Designing a minibinder against a bacterial glutaredoxin

A loop tryptophan, right beside a cysteine, is the most distinctive residue of this site on a bacterial glutaredoxin. The binder is a helical protein of 94 residues. All structures and outcomes here are computed predictions, and no affinity has been measured.

Target: MQVLSYGTSWCAQTQLLRRLLDRLGVPYRYVDLETHPEVHPTLRFLTGGRLSHPVVYVGGEVLVEPTPAELERALWRRGYLWW

Starting binder: NDNLEMDFASYPGNRDLLERLKKKYPEFADRISAFEDENEKDIVEAEALLKKIEETGDESELERKKEEYKRIASAIADLIEIIEDQARERRAAQ

Modelled complex:
Amino acid sequence: MQVLSYGTSWCAQTQLLRRLLDRLGVPYRYVDLETHPEVHPTLRFLTGGRLSHPVVYVGGEVLVEPTPAELERALWRRGYLWW
Amino acid sequence: NDNLEMDFASYPGNRDLLERLKKKYPEFADRISAFEDENEKDIVEAEALLKKIEETGDESELERKKEEYKRIASAIADLIEIIEDQARERRAAQ
């Protein structure tokens, strides 16, 4: 199950979440919302009607504007961080 | 239009992130404030532009400012990581 990171390059929170995923060695796909407008309807549906970001999709769980701690806990919960 | 508003209406404020950092680590508040003072014009301009685009849908200035926004966002992320690392080092030394 793949981790998806949605955000923009001018958002510091987006960068922090990507750095956390890199640091933890968790593979993910980054989708820049400025260069991928085709995902906006899907993201809007997942977030309740607004184009909220950053958003991280973790093994079936949608995290809207998570802190790094919230993302790390979800990674544990969904089985991306063991041992 | 709707797409432009949607792109920016949900943008979390980089300034709010720094305020939360000051609350979490009061011992670093002076350093965070110094960073804000050094970058105040650029941060204020970036936030004002994003708000203007959110309200009007006029993206003409965004393309011109993109590299500056990336630089500011990176500097904020760097500061947060430095502070988190220093806080972790103090905890480990206790």

At the start, the binder's first helix meets the target's loops around Trp10 and Leu51. Its third helix runs from Trp10 along the target helix bearing Ala12, Gln15, Leu16, Arg19 and Arg23. Each variant is built on and compared with the incumbent, the best design so far.

With M6L+A9E, predicted binding is weaker. The binder's Met6 rests against target Leu51, which the shorter, branched leucine only grazes. Glu9 loses alanine's faint contact with target Arg50, despite its complementary charge. Either substitution could be responsible.

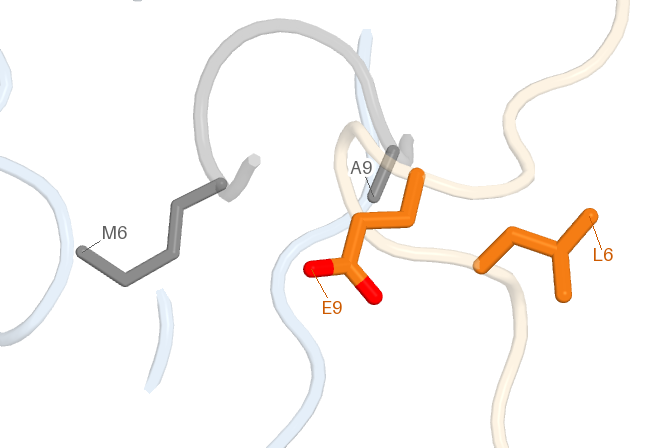
M6L+A9E, with no target residue near enough to draw; close-ups show old side chains in gray, new ones in orange and target residues in blue. Each close-up shows one of several predicted models, with close polar atoms joined by dashes; the discussion ignores those that don't recur across predictions.

M6Q+S10K is predicted to be harmful. Polar glutamine gives up the contact with target Leu51, while binder position 10 trades packing against target Ser52 for a backbone hydrogen bond to His53. The lost hydrophobic contact is a plausible cause, though it is not isolated.

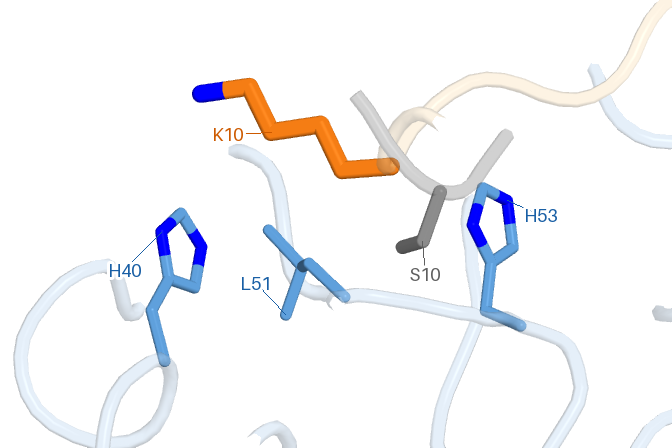
S10K with target His40, Leu51 and His53.

A9Q+Y11T weakens predicted binding. The binder's Tyr11 spans target Trp10, Cys11 and His53, whereas the small threonine reaches only His53. Gln9 has no lasting contact. Losing the broad aromatic surface may explain the result, but glutamine could contribute.

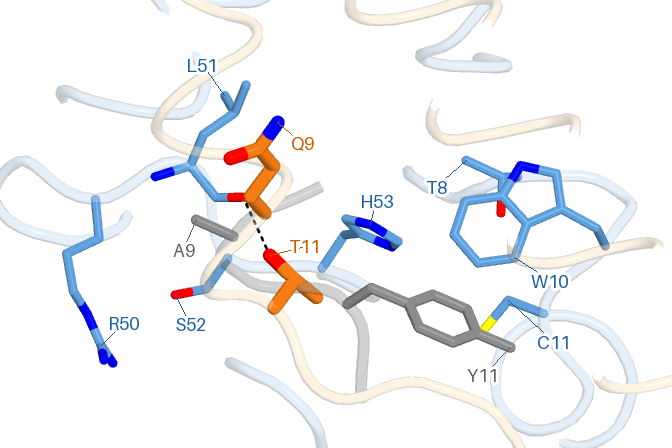
Y11T and A9Q with target Trp10, Cys11, Arg50 and His53.

For Y69R+E81T, predicted binding is much weaker, and the binder can no longer be placed reliably. Its Tyr69 ordinarily lies against target Trp10, and its Glu81 touches Leu16 and forms salt bridges with Arg19 and Arg23. The pair removes both an aromatic contact and a complementary charge, so their costs cannot be separated.

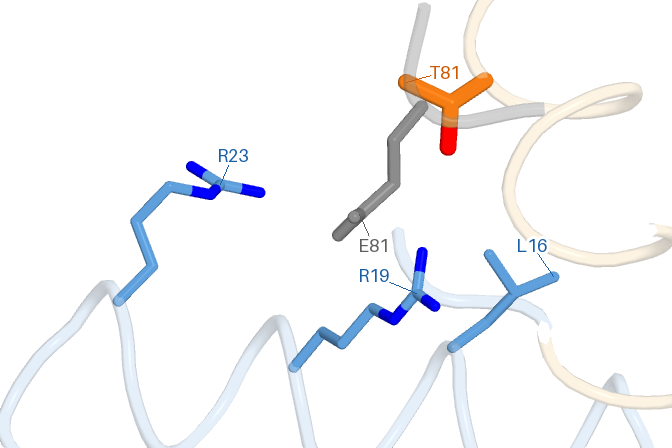
E81T with target Leu16, Arg19 and Arg23.

L50F+A73L is predicted to be very harmful, leaving the complex uncertain. The binder's Leu50 touches target Trp10, and Ala73 fits against Trp10, Cys11 and Ala12. Both replacements are larger, which suggests crowding from one or both.

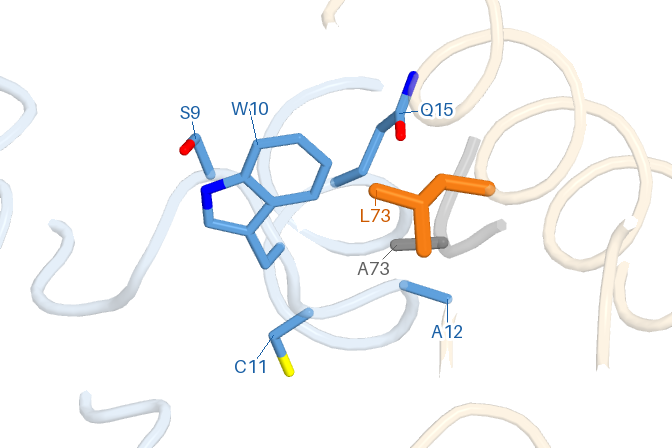
A73L with target Trp10, Cys11 and Ala12.

D78S makes predicted binding much weaker, with no dependable binding arrangement. The binder's Asp78 forms a salt bridge with target Arg19 that neutral serine cannot reproduce. As the only change, it points to a need for negative charge here.

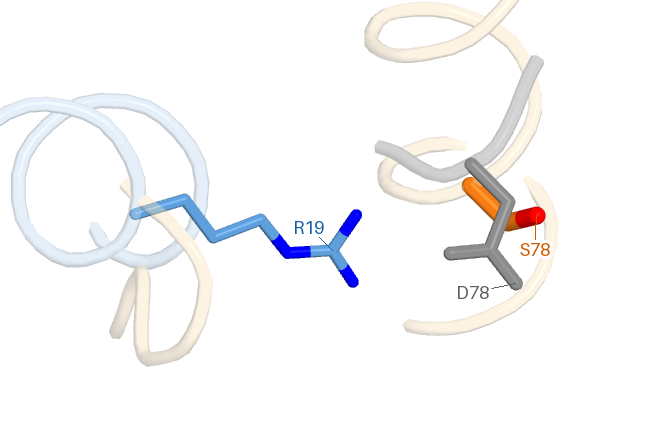
D78S, laid onto the earlier pose, with target Arg19.

A77V is also predicted to be very harmful, and the binder's placement becomes unclear. Its Ala77 sits against target Leu16. Valine branches close to the backbone and suits helices less well, so it may disturb a close fit.

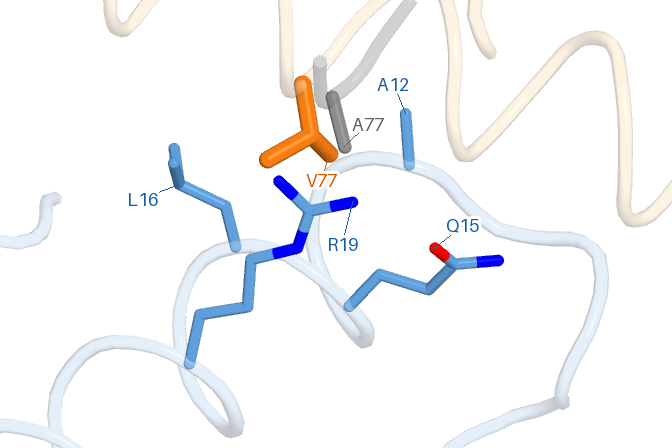
A77V with target Ala12, Gln15, Leu16 and Arg19.

K66R is predicted to be harmless, with no real gain. The binder's Lys66 forms a salt bridge with target Glu34, while arginine only brushes Ser9, Glu34 and Thr35. Keeping a positive charge nearby may be enough. The starting design remains the incumbent.

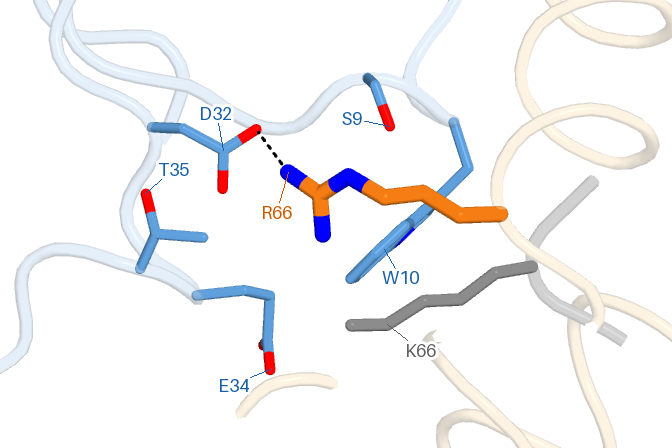
K66R with target Ser9, Glu34 and Thr35.

Under A77I, predicted binding is far weaker and the model offers no trustworthy complex. Isoleucine, like valine, puts branched bulk where the binder's alanine meets target Leu16. Together, the two variants suggest there is little room.

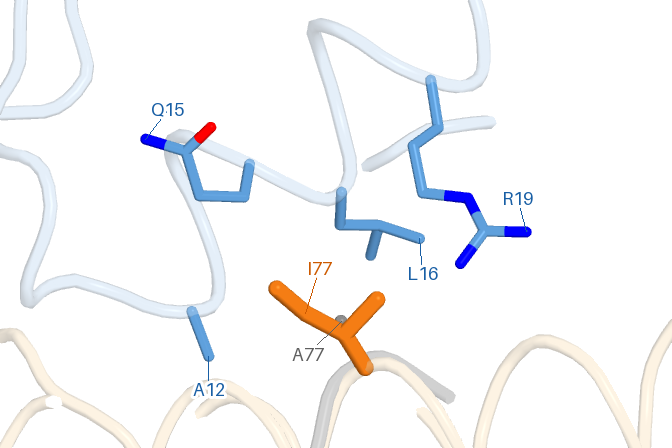
A77I with target Ala12, Gln15, Leu16 and Arg19.

M6L+D7F gives stronger predicted binding and becomes the incumbent. The binder's Asp7 only skims target Trp10 and Leu51, whereas Phe7 lays an aromatic ring against Trp10. Leu6 now reaches target Thr8 and Leu33 as well as methionine's partner, Leu51. Binder Asp2 also gains packing and a hydrogen bond with target His40, and a salt bridge with Arg44. Since M6L gave no benefit alongside A9E, phenylalanine may help seat this helix, but neither substitution is tested alone.

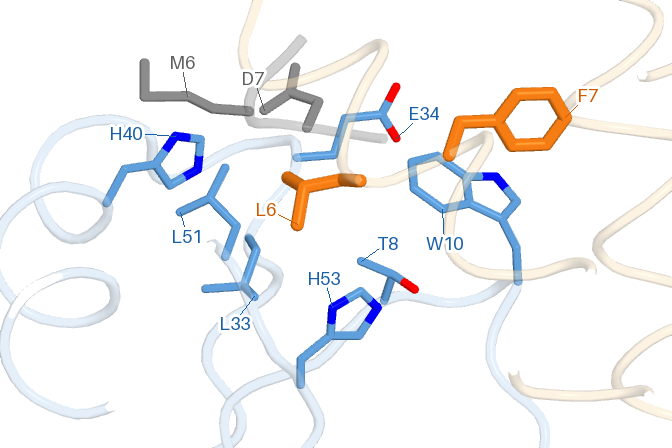
M6L+D7F with target Thr8, Trp10, Leu33, His40 and Leu51.

K66Y+E81P is predicted to be severely harmful, with no reliable placement. In the incumbent, Lys66 lies against target Trp10 and pairs with Glu34, while Glu81 pairs with Arg19 and Arg23. Both charges disappear, and proline may also distort the helix.

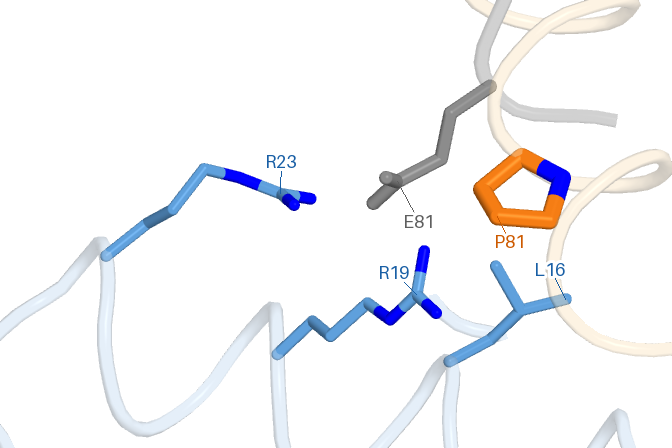
E81P, laid onto the earlier pose, with target Leu16, Arg19 and Arg23.

F7M leaves predicted binding weaker. Methionine still touches target Trp10, and binder Ser10 gains a hydrogen bond to target His53. The flat, rigid phenylalanine ring probably matches the tryptophan better than a flexible chain does.

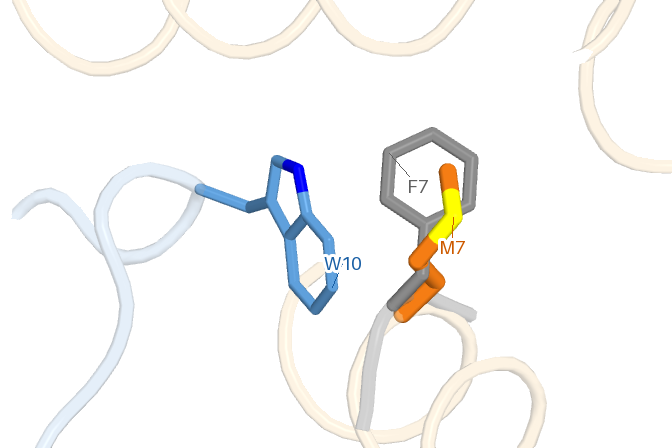
F7M with target Trp10.

G13S+R64K is predicted to be harmful. Binder Ser13 adds a hydrogen bond to target Gln13 where glycine had no lasting contact, and position 64 has none with either side chain. These contacts do not explain the decline.

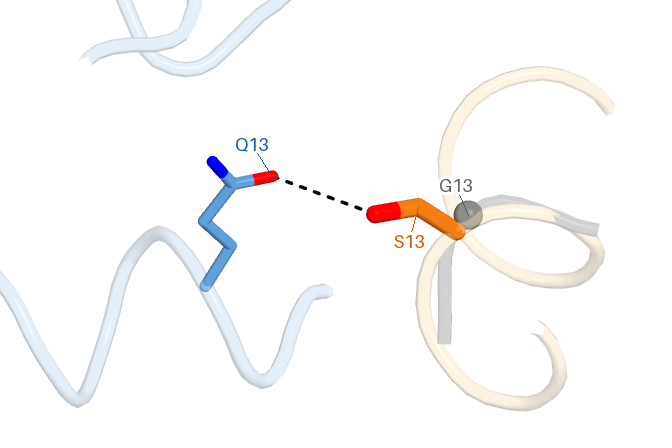
G13S with target Gln13.

With S10P, predicted binding is weaker. Proline keeps serine's contact with target Trp10 and adds Cys11 and His53, while binder Ala73 gains contact with Ala12. However, binder Asn14 loses its hydrogen bonds to the backbone of target Trp10 and Ala12, and binder Asn3 loses its packing against Glu34. Proline's constrained backbone may shift the helix at a cost the added packing cannot repay.

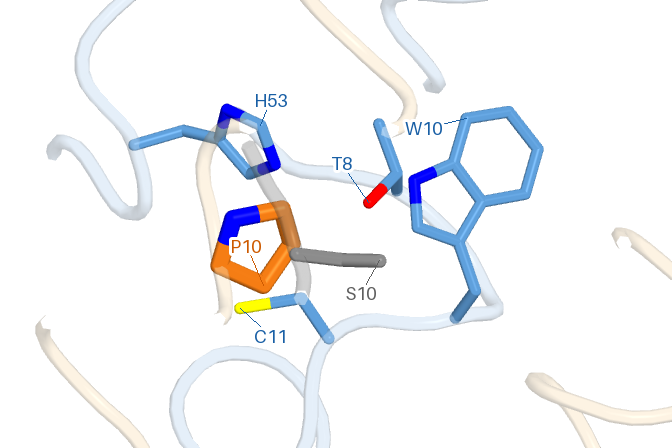
S10P with target Thr8, Trp10, Cys11 and His53.

K66W makes predicted binding far weaker and the complex uncertain. A bulky neutral ring replaces the lysine that touches target Trp10 and pairs with Glu34. Given the arginine and tyrosine variants, lost charge, crowding or both are likely causes.

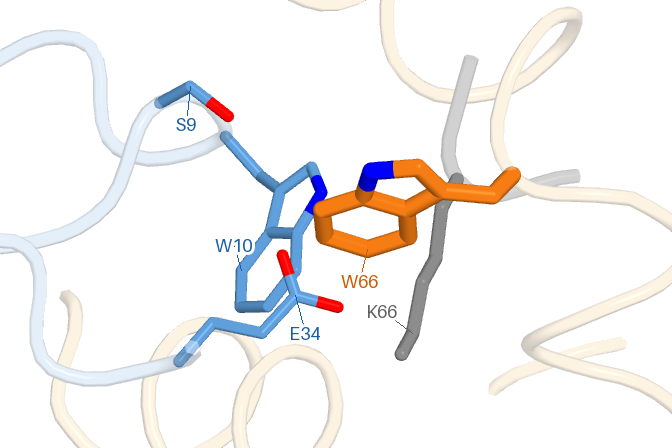
K66W, laid onto the earlier pose, with target Ser9, Trp10 and Glu34.

S74K is predicted to be harmless but is not carried forward. The binder loses serine's hydrogen bond to target Gln15 and places a positive charge near Arg19. Both look unfavorable, so the unchanged outcome suggests a tolerant position.

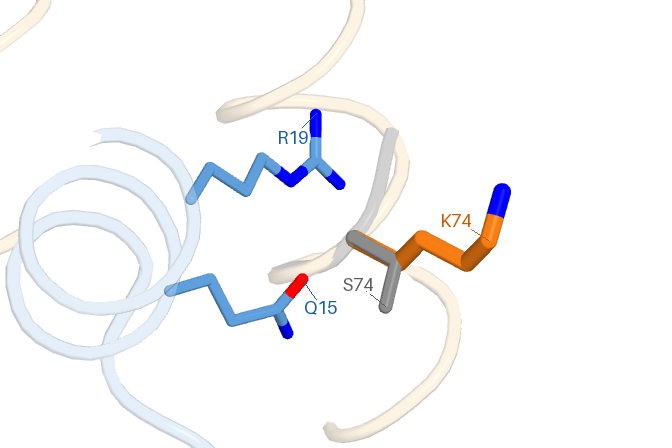
S74K with target Gln15 and Arg19.

D42R is predicted to be helpful and joins M6L+D7F in the incumbent. Neither aspartate nor arginine at this position in the binder's second helix keeps contact with the target. Elsewhere, binder Ala77 gains packing against target Ala12, and Glu81 against Arg19. The effect seems indirect, and the contacts do not reveal its cause.

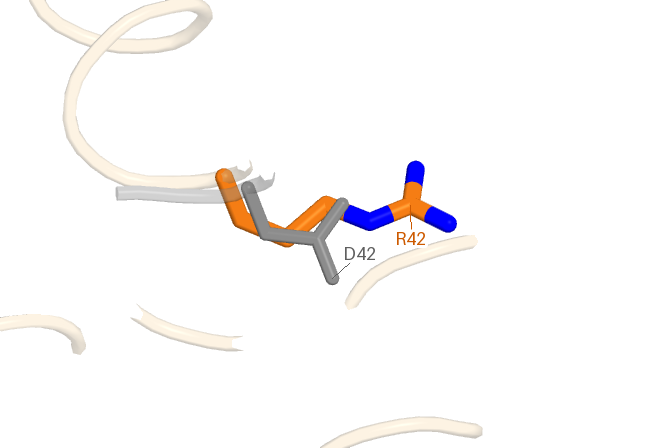
D42R, with no target residue near enough to draw.

N3L is predicted to be very harmful. The binder's Asn3 touches target Glu34 and hydrogen-bonds to its backbone. Leucine keeps the touch but cannot make that bond, and binder Ala77 loses contact with target Ala12. The amide probably helps anchor the start of the first helix.

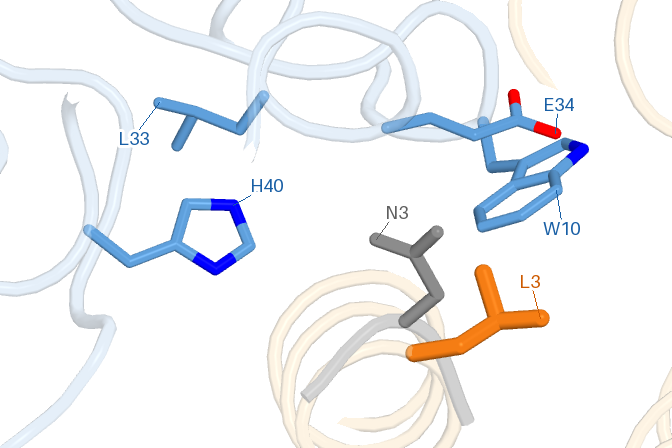
N3L with target Trp10, Leu33, Glu34 and His40.

The best design overall carries M6L+D7F+D42R. Its interface is modelled with confidence, and its predicted binding is much stronger than that of the starting design.

Final binder: NDNLELFFASYPGNRDLLERLKKKYPEFADRISAFEDENEKRIVEAEALLKKIEETGDESELERKKEEYKRIASAIADLIEIIEDQARERRAAQ

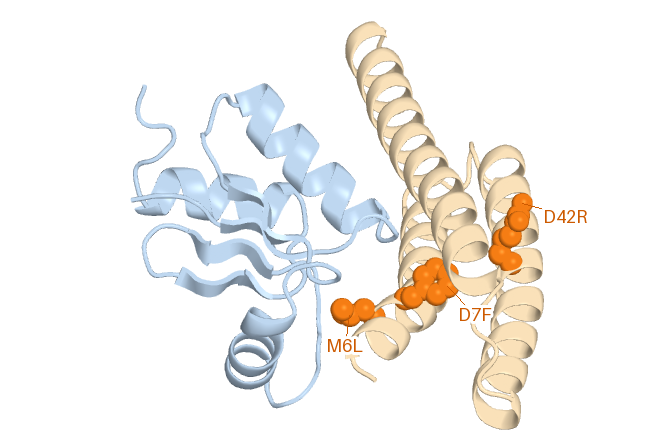
The final complex, with the target in pale blue, the binder in pale orange and the side chains that differ from the start as orange spheres.

The predictions favor a binder that surrounds target Trp10, with an aromatic ring at position 7 joined by Ser10, Lys66, Tyr69, Lys70 and Ala73. Nearby, binder Leu6 covers the target's Thr8, Leu33 and Leu51. Facing target Ala12 and Leu16, they favor a small alanine at 77, flanked by Ile76 and Ile80. Keeping binder Tyr11, Leu50, Tyr69 and Ala73 looks prudent, though each was changed only in a pair.

Around this core, the predictions favor complementary charges: an acid at binder position 78, and probably 81, for target Arg19 and Arg23, and lysine or arginine at 66 for Glu34. In the final model, binder Asp2 and Glu5 also pair with target Arg44. Binder Asn3 and Asn14 supply hydrogen bonds to the target's backbone that appear worth preserving, and arginine is favored over aspartate at 42. The predictions argue against branched bulk at binder position 77, large aromatics at 66, proline at 10, leucine at 3 and loss of the acid at 78.